The target is the bacterial glycine cleavage system H protein.

Target sequence: MKFTKDHEWVEITGNEAFVGITAYAAEALGDVVFVEIPDVGKTLKKGDSFAVVESVKAASDVYAPVSGEVIEANTDLSGAPETINAVPEAGGWIAKIKLSDVSELDALMDRAAYEDYLSTL

Starting nanobody sequence: EVQLVESGGGLVQPGGSLTLSCAASGFTFTPDMMAWYRQAPGKKRELVAYIYIDGGTYYMKSVKGRFTISRDNAKNSVYLQMNSLRAEDTAVYYCAAILGPPSPPYWGQGTLVTVSS

Predicted structure:
């Protein structure tokens, strides 16, 4: 699993990846009440906002950690947005993307680097 | 068949300590992530702490500094050392094994912790 400084995670399988937000981000947001999931077929560039996670106190954009095409979106989040709080790094996945530039993974943090980053916050 | 079995729950006074244990069986591999969750009466199940196979951890703010999660990969076991317990820690505690998206977690049946005078 790879991480961004904006608290997104990427779980890579071949040329595909699941994307979501970390447990840290989910806790900082509080109780999630709405998730705007992306449309299947949307082309993303690294850094694009592709989803919105809204809690009782805040709304946050979710940024594409890597470039690719949305091939699946987690429609369960429309009816059960609290899944992001319960299992942010598993059932709380937001989108599955087909990677267009796998070299972009090299800029992402591994778990040890992300834990170090969290310690500075 | 995958099974997670929690133990170590009970009644404890405020300020006291408990150690919860969870034994996982039926996996053909070591789960990447294991976690403790809790559910207080009338509330949603919430994350307490998780631990990755490499020892990385995350704690919810309400328990950080009081609770310690650990795992024994050889035994497929996860533990929760709970110190400085408070009435608000009263809940059923669940062990979870998390394989990653899109797989749902595997859950144990829970063990009750009651913090009361």
């Amino acid at each position: 699993m790879k991480f961004t400084k904006d608290h997104e995670w990427v779980e890579i399988t071949g040329n595909e990846a699941f994307v979501g937000i970390t447990a840290y981000a989910a806790e900082a947001l509080g109780d999630v009440v709405f998730v705007e999931i992306p449309d299947v077929g949307k082309t993303l560039k690294k850094g694009d906002s592709f989803a919105v996670v809204e809690s009782v106190k805040a709304a946050s954009d979710v940024y594409a950690p890597v470039s690719g095409e949305v091939i699946e979106a987690n429609t369960d989040l429309s009816g059960a947005p609290e899944t992001i709080n319960a299992v942010p790094e598993a059932g709380g996945w937001i989108a599955k993307i087909k990677l267009s530039d796998v070299s972009e993974l090299d800029a992402l943090m591994d778990r040890a680097a992300y834990e170090d980053y969290l310690s500075t916050l | 068949e995958v099974q997670l079995v929690e133990s170590g729950g009970g009644l404890v006074q405020p300020g006291g300590s408990l150690t919860l244990s969870c034994a996982a069986s039926g996996f053909t591999f070591t789960p990447d992530m294991m976690a403790w969750y809790r559910q207080a009466p009338g509330k949603k199940r919430e994350l307490v702490a998780y631990i990755y196979i490499d020892g990385g951890t995350y704690y919810m703010k309400s328990v950080k500094g009081r609770f310690t999660i650990s795992r024994d990969n050889a035994k497929n076991s996860v533990y929760l050392q709970m110190n400085s317990l408070r009435a608000e820690d009263t809940a059923v505690y669940y062990c979870a094994a998390i394989l990653g998206p899109p797989s749902p977690p595997y859950w144990g049946q829970g063990t009750l912790v009651t913090v009361s005078s």

All structures and binding outcomes described here are computed predictions, not laboratory measurements.

## Variant 1: Y58F

Y58F, in the binder's CDR2 loop, is predicted to be harmless. Tyrosine rests against the target's A23 and Y24 and hydrogen-bonds to its E27. Phenylalanine keeps the ring contacts but lacks the hydroxyl for that bond, which therefore seems dispensable. Elsewhere, binder P102 loses touch with target W93. The starting design remains the incumbent, the best so far.

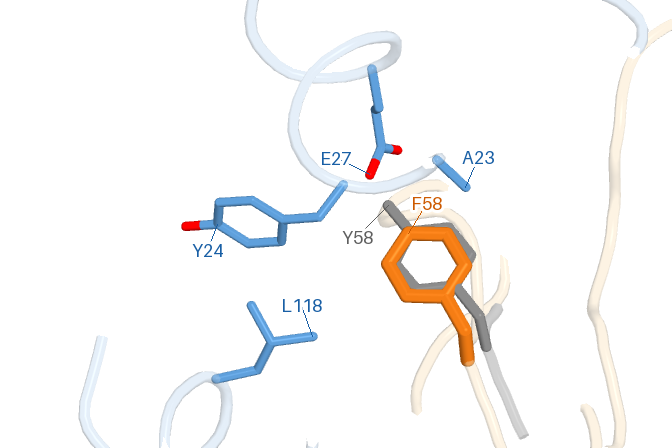
Y58F with the old side chain in gray, the new one in orange, and target A23, Y24, E27 and L118 in blue. Here and below, any dashes link polar atoms that lie close in one sampled model; the text follows the consensus of the predictions, so the two can differ.

## Variant 2: P101V

P101V, in CDR3, is predicted to strengthen binding. Valine covers the same largely hydrophobic target patch as proline: W9, E11, F18, A90 and W93. The differences lie elsewhere. Binder D54 gains a salt bridge to target R111, and binder Y50 and I98 settle against target E89 and A90, respectively, while binder M60 and P102 let go of target E27 and W93. Removing proline's backbone constraint may let the nanobody seat itself better. This variant becomes the incumbent.

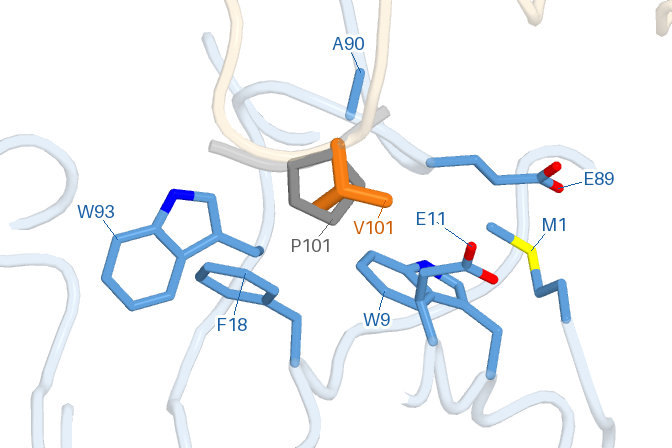
P101V among target residues including W9, E11, F18, A90 and W93.

## Variant 3: D54L

The CDR2 edit D54L is predicted to be severely damaging. Aspartate pairs with the positive charge of target R111, which leucine cannot do. That is a plausible cause, but the variant cannot be placed reliably on the target, so its contacts are unknown. D54 stays.

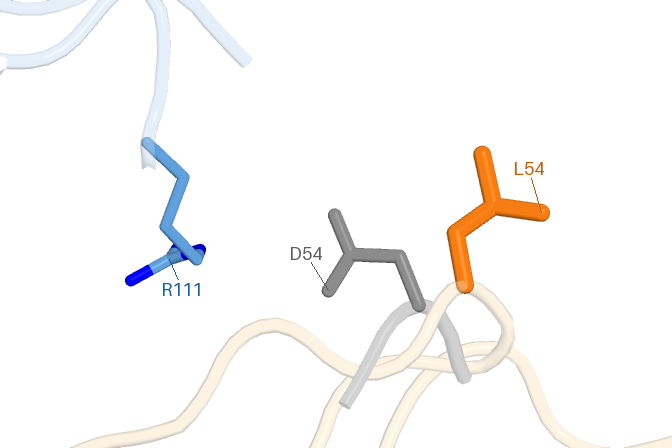
D54L beside target R111.

## Variant 4: Y58V

With Y58V, the nanobody is expected to be a weaker binder. The short valine only grazes target A23 and no longer reaches Y24 or E27, although binder M60 regains contact with E27. Since phenylalanine is tolerated here, the aromatic ring appears to be what matters. The incumbent keeps Y58.

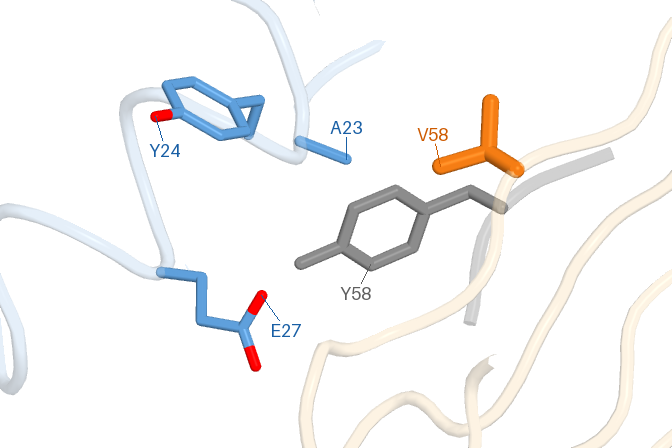
Y58V with target A23, Y24 and E27.

## Variant 5: Y52F

Y52F, in CDR2, is predicted to be harmful. Tyrosine hydrogen-bonds to target E89 and lies against target R111. Phenylalanine touches both but cannot form the bond. Unlike the hydroxyl at binder position 58, this one seems useful, perhaps because it gives the nearby carboxylate a polar partner. The edit is dropped.

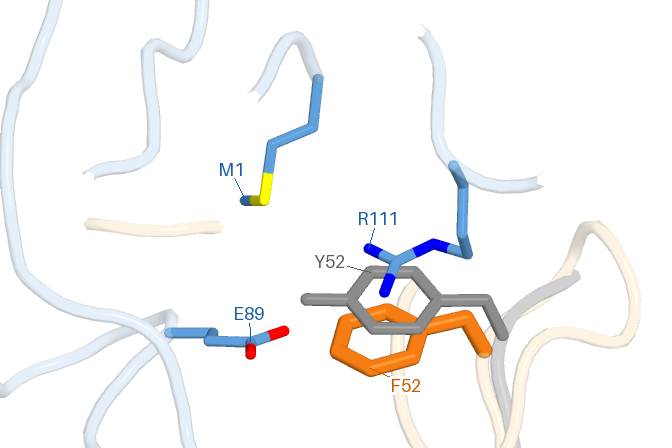
Y52F near target M1, E89 and R111.

## Variant 6: Y52L

Y52L is far inferior to the incumbent by the score. Leucine still meets target R111 but loses E89 altogether. Binder Y58 also parts from target Y24, and binder I98 from target A90. A smaller, wholly nonpolar side chain here seems to loosen the wider interface. Y52 is retained.

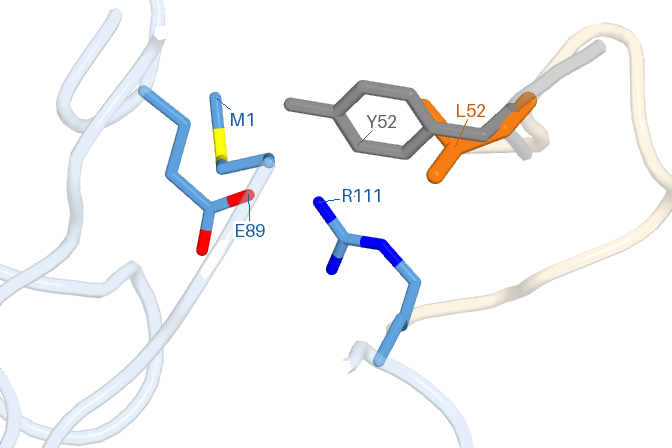
Y52L near target M1, E89 and R111.

## Variant 7: Y50F

Y50F, also in CDR2, is predicted to be advantageous. The ring stays against target A23 and E89, while the hydrogen bond to E89 disappears. Binder M33 now reaches E89 and binder L47 meets target P88, though binder Y58 slips off target Y24. The hydroxyl may be redundant, since binder Y52 also bonds to E89, and removing it may ease the surrounding packing. Y50F joins P101V in the incumbent.

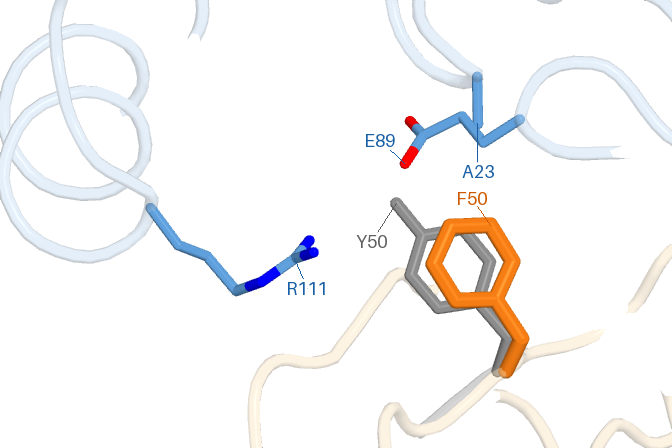
Y50F with target A23, E89 and R111.

## Variant 8: M33V

In CDR1, M33V is predicted to weaken binding greatly. Methionine's long, flexible side chain extends to target E89, whereas valine makes no lasting contact with the target. Both are hydrophobic, so reach is the likelier requirement. The incumbent is unchanged.

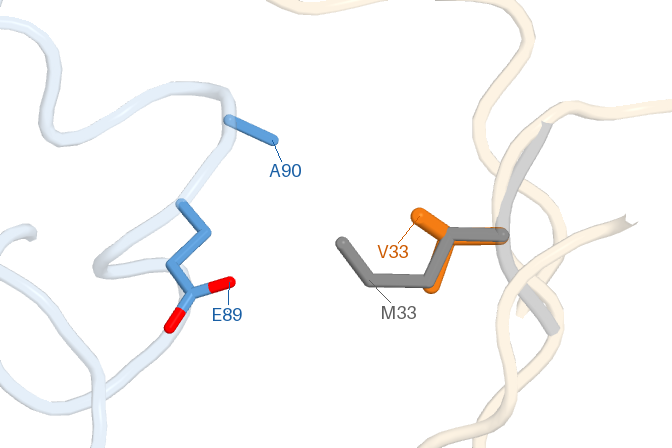
M33V with target E89 and A90.

## Variant 9: F50D

F50D is expected to give a much weaker binder. The ring's packing against target A23 and E89 is lost, and aspartate puts a negative charge close to that same glutamate. The contacts of binder M33 with E89 and binder L47 with target P88 also vanish. Repulsion and lost packing probably both contribute, and F50 stays.

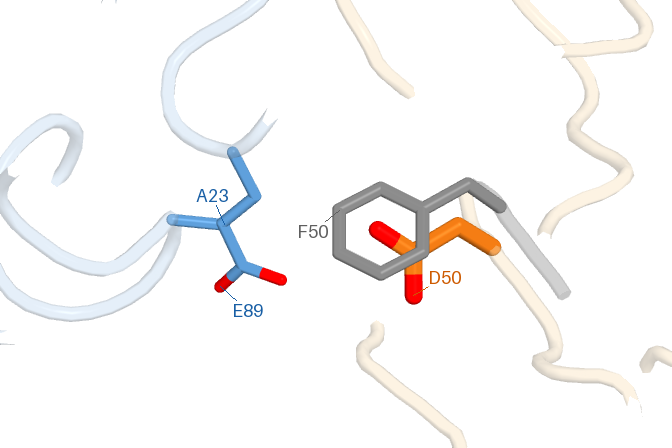
F50D beside target A23 and E89.

## Variant 10: Y52Q

Y52Q is predicted to be tolerated. In the incumbent, tyrosine leans on target M1 and R111 and hydrogen-bonds to E89, while glutamine only brushes these residues. The contacts alone do not explain the tie. Given the earlier losses with phenylalanine and leucine, a polar side chain may simply suit these charged surroundings. The edit is not carried forward.

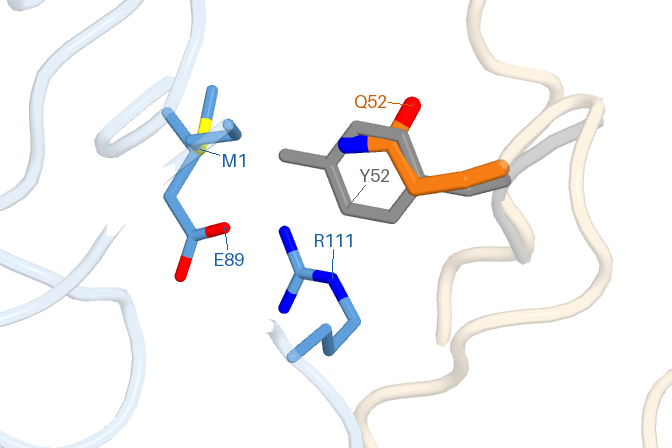
Y52Q near target M1, E89 and R111.

## Variant 11: Y59H

The CDR2 edit Y59H is predicted to be helpful. Tyrosine makes only glancing contact with target E27, and histidine has no persistent target contact. Its binder neighbours do change: Y58 returns to target Y24 and M60 to target E27, while L47 leaves target P88. The benefit is presumably indirect, through how this stretch of chain sits. The incumbent now carries P101V+Y50F+Y59H.

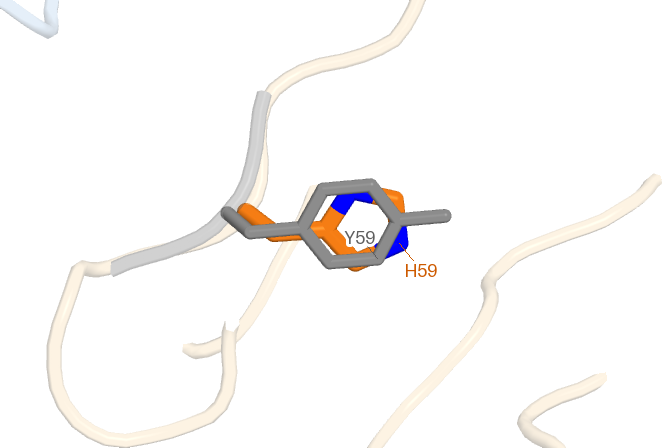
Y59H, with no target residue close enough to be drawn.

## Variant 12: G56L

G56L, in CDR2, is predicted to be very harmful. Glycine hardly reaches target R111 and leucine lies against it, so the contacts do not account for the loss. One possibility is that the turn needs a backbone shape that glycine adopts easily and leucine does not. G56 is kept.

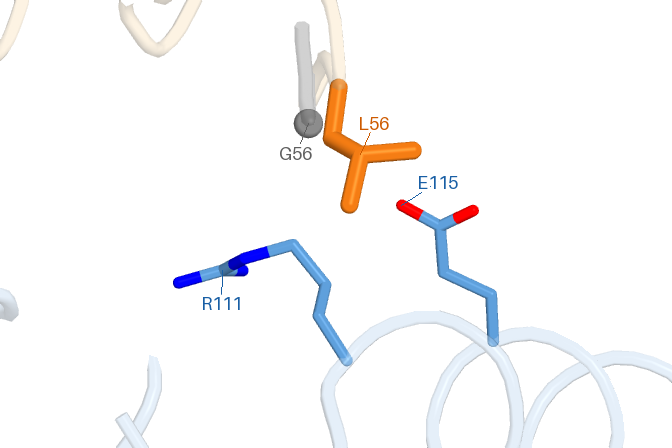
G56L with target R111 and E115.

## Variant 13: I98P

I98P, in CDR3, is greatly inferior by the score. Isoleucine sits against target A90, but the proline variant has no dependable modelled position on the target. Proline restricts the backbone and removes an amide hydrogen, so it may distort the base of the loop. The edit is discarded.

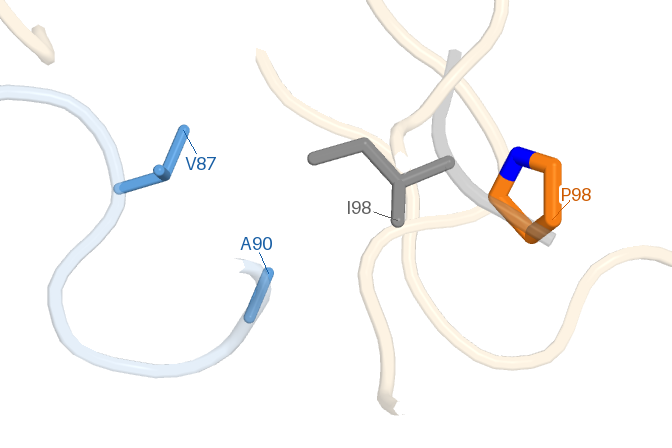
I98P with target V87 and A90.

## Variant 14: P102I

P102I, further along CDR3, is predicted to weaken binding. Isoleucine touches target F18 just as proline does, but binder Y37 loses its packing against target A86, and binder I98 against target A90. The cost seems to come from a shift in the overall fit, with no new contact to offset it. P102 remains.

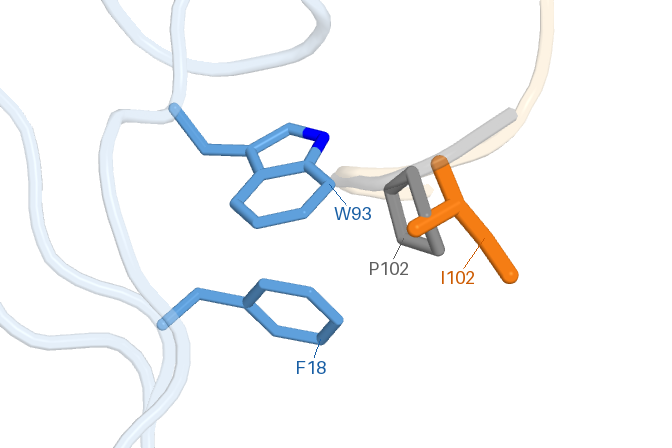
P102I beside target F18 and W93.

## Variant 15: P102Y

P102Y leaves predicted binding about unchanged. Tyrosine keeps target F18, extends to W93 and E72, and hydrogen-bonds to E72, while the backbone of binder V101 gains a hydrogen bond to W93. In exchange, V101 gives up target W9 and E11, and binder I98 gives up target A90. Gains and losses appear to cancel, and the incumbent stands.

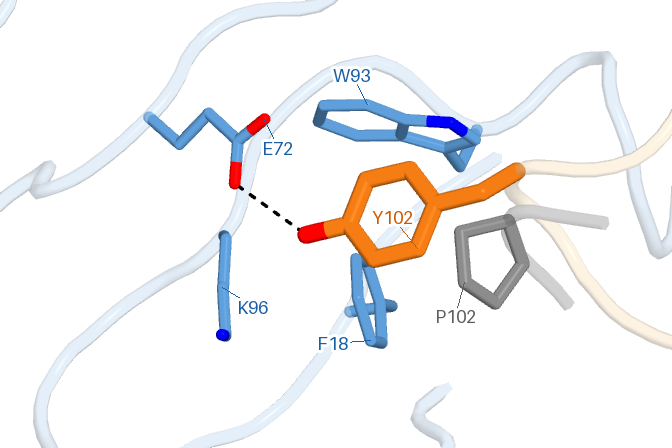
P102Y among target F18, E72, W93 and K96.

## Variant 16: I98L

The I98L variant is expected to be a far weaker binder. Where isoleucine fits against target A90, leucine only skims A90 and V87. The two side chains are isomers, so the result points to shape: isoleucine branches next to the backbone, which may favor both this contact and the loop's conformation. I98 stays.

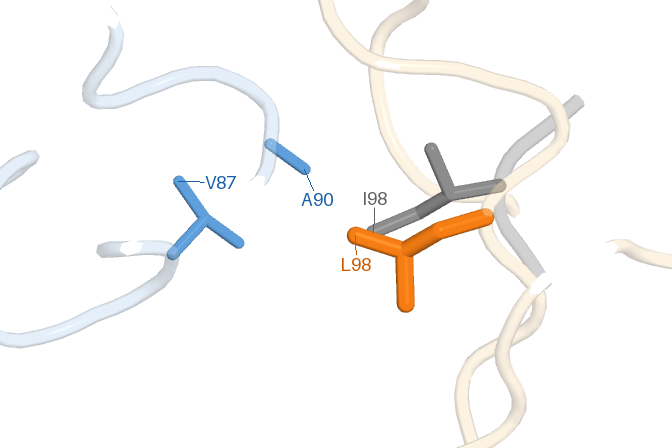
I98L with target V87 and A90.

## Variant 17: V101W

V101W is predicted to be highly damaging. Valine nestles among target W9, E11, F18, A90 and W93, and its backbone hydrogen-bonds to that of target G91. No trustworthy bound arrangement emerges with tryptophan. A site that accepts proline and valine may lack room for so large a ring. V101 is retained.

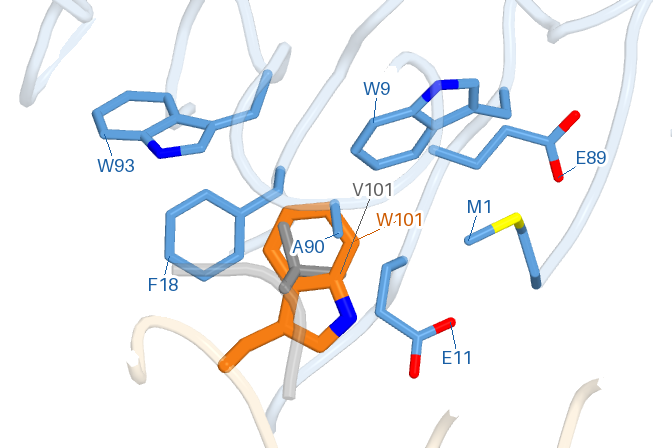
V101W laid onto the earlier design's pose, with target residues including W9, E11, F18, A90 and W93.

## The final design and what the target wants

The best design overall is Y50F+Y59H+P101V. It is far superior to the starting nanobody by the score, and its interface is predicted with confidence.

Final sequence: EVQLVESGGGLVQPGGSLTLSCAASGFTFTPDMMAWYRQAPGKKRELVAFIYIDGGTYHMKSVKGRFTISRDNAKNSVYLQMNSLRAEDTAVYYCAAILGVPSPPYWGQGTLVTVSS

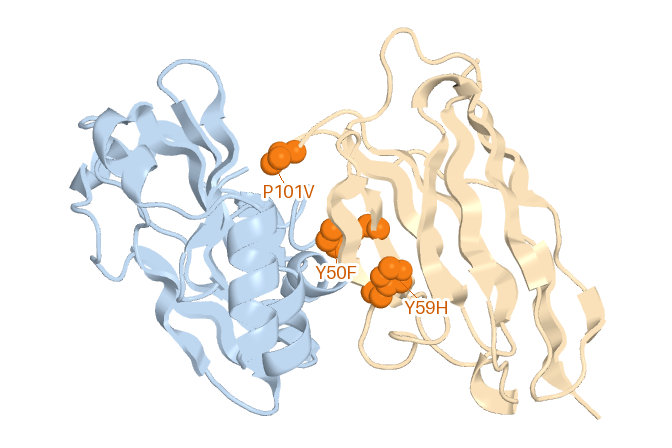
The whole final complex, with the target in pale blue, the binder in pale orange and the side chains that differ from the start as orange spheres.

In CDR3, the predictions favor a compact hydrophobic residue at binder position 101, facing the target's W9, F18, A90 and W93. Valine does best of those tried. They also favor isoleucine at 98 against target A90, and proline or tyrosine at 102 against target F18.

Around target E89, they favor a long methionine at binder position 33, a nonpolar ring at 50 and a side chain with a polar end at 52. An aromatic ring at binder position 58 covers target A23 and Y24, with the hydroxyl optional. Histidine at 59, glycine at 56 and aspartate at 54 are also preferred, although none is a steady contact in the final model. Untested framework residues complete the interface: binder Y37 meets target A86, and binder M60 and K61 meet target E27.

The predictions argue against a negative charge at binder position 50, a purely hydrophobic residue at 52, leucine at 54 or 56, and shortening 33 or 58 to valine. In CDR3, they disfavor proline or leucine at 98, isoleucine at 102 and the bulk of tryptophan at 101.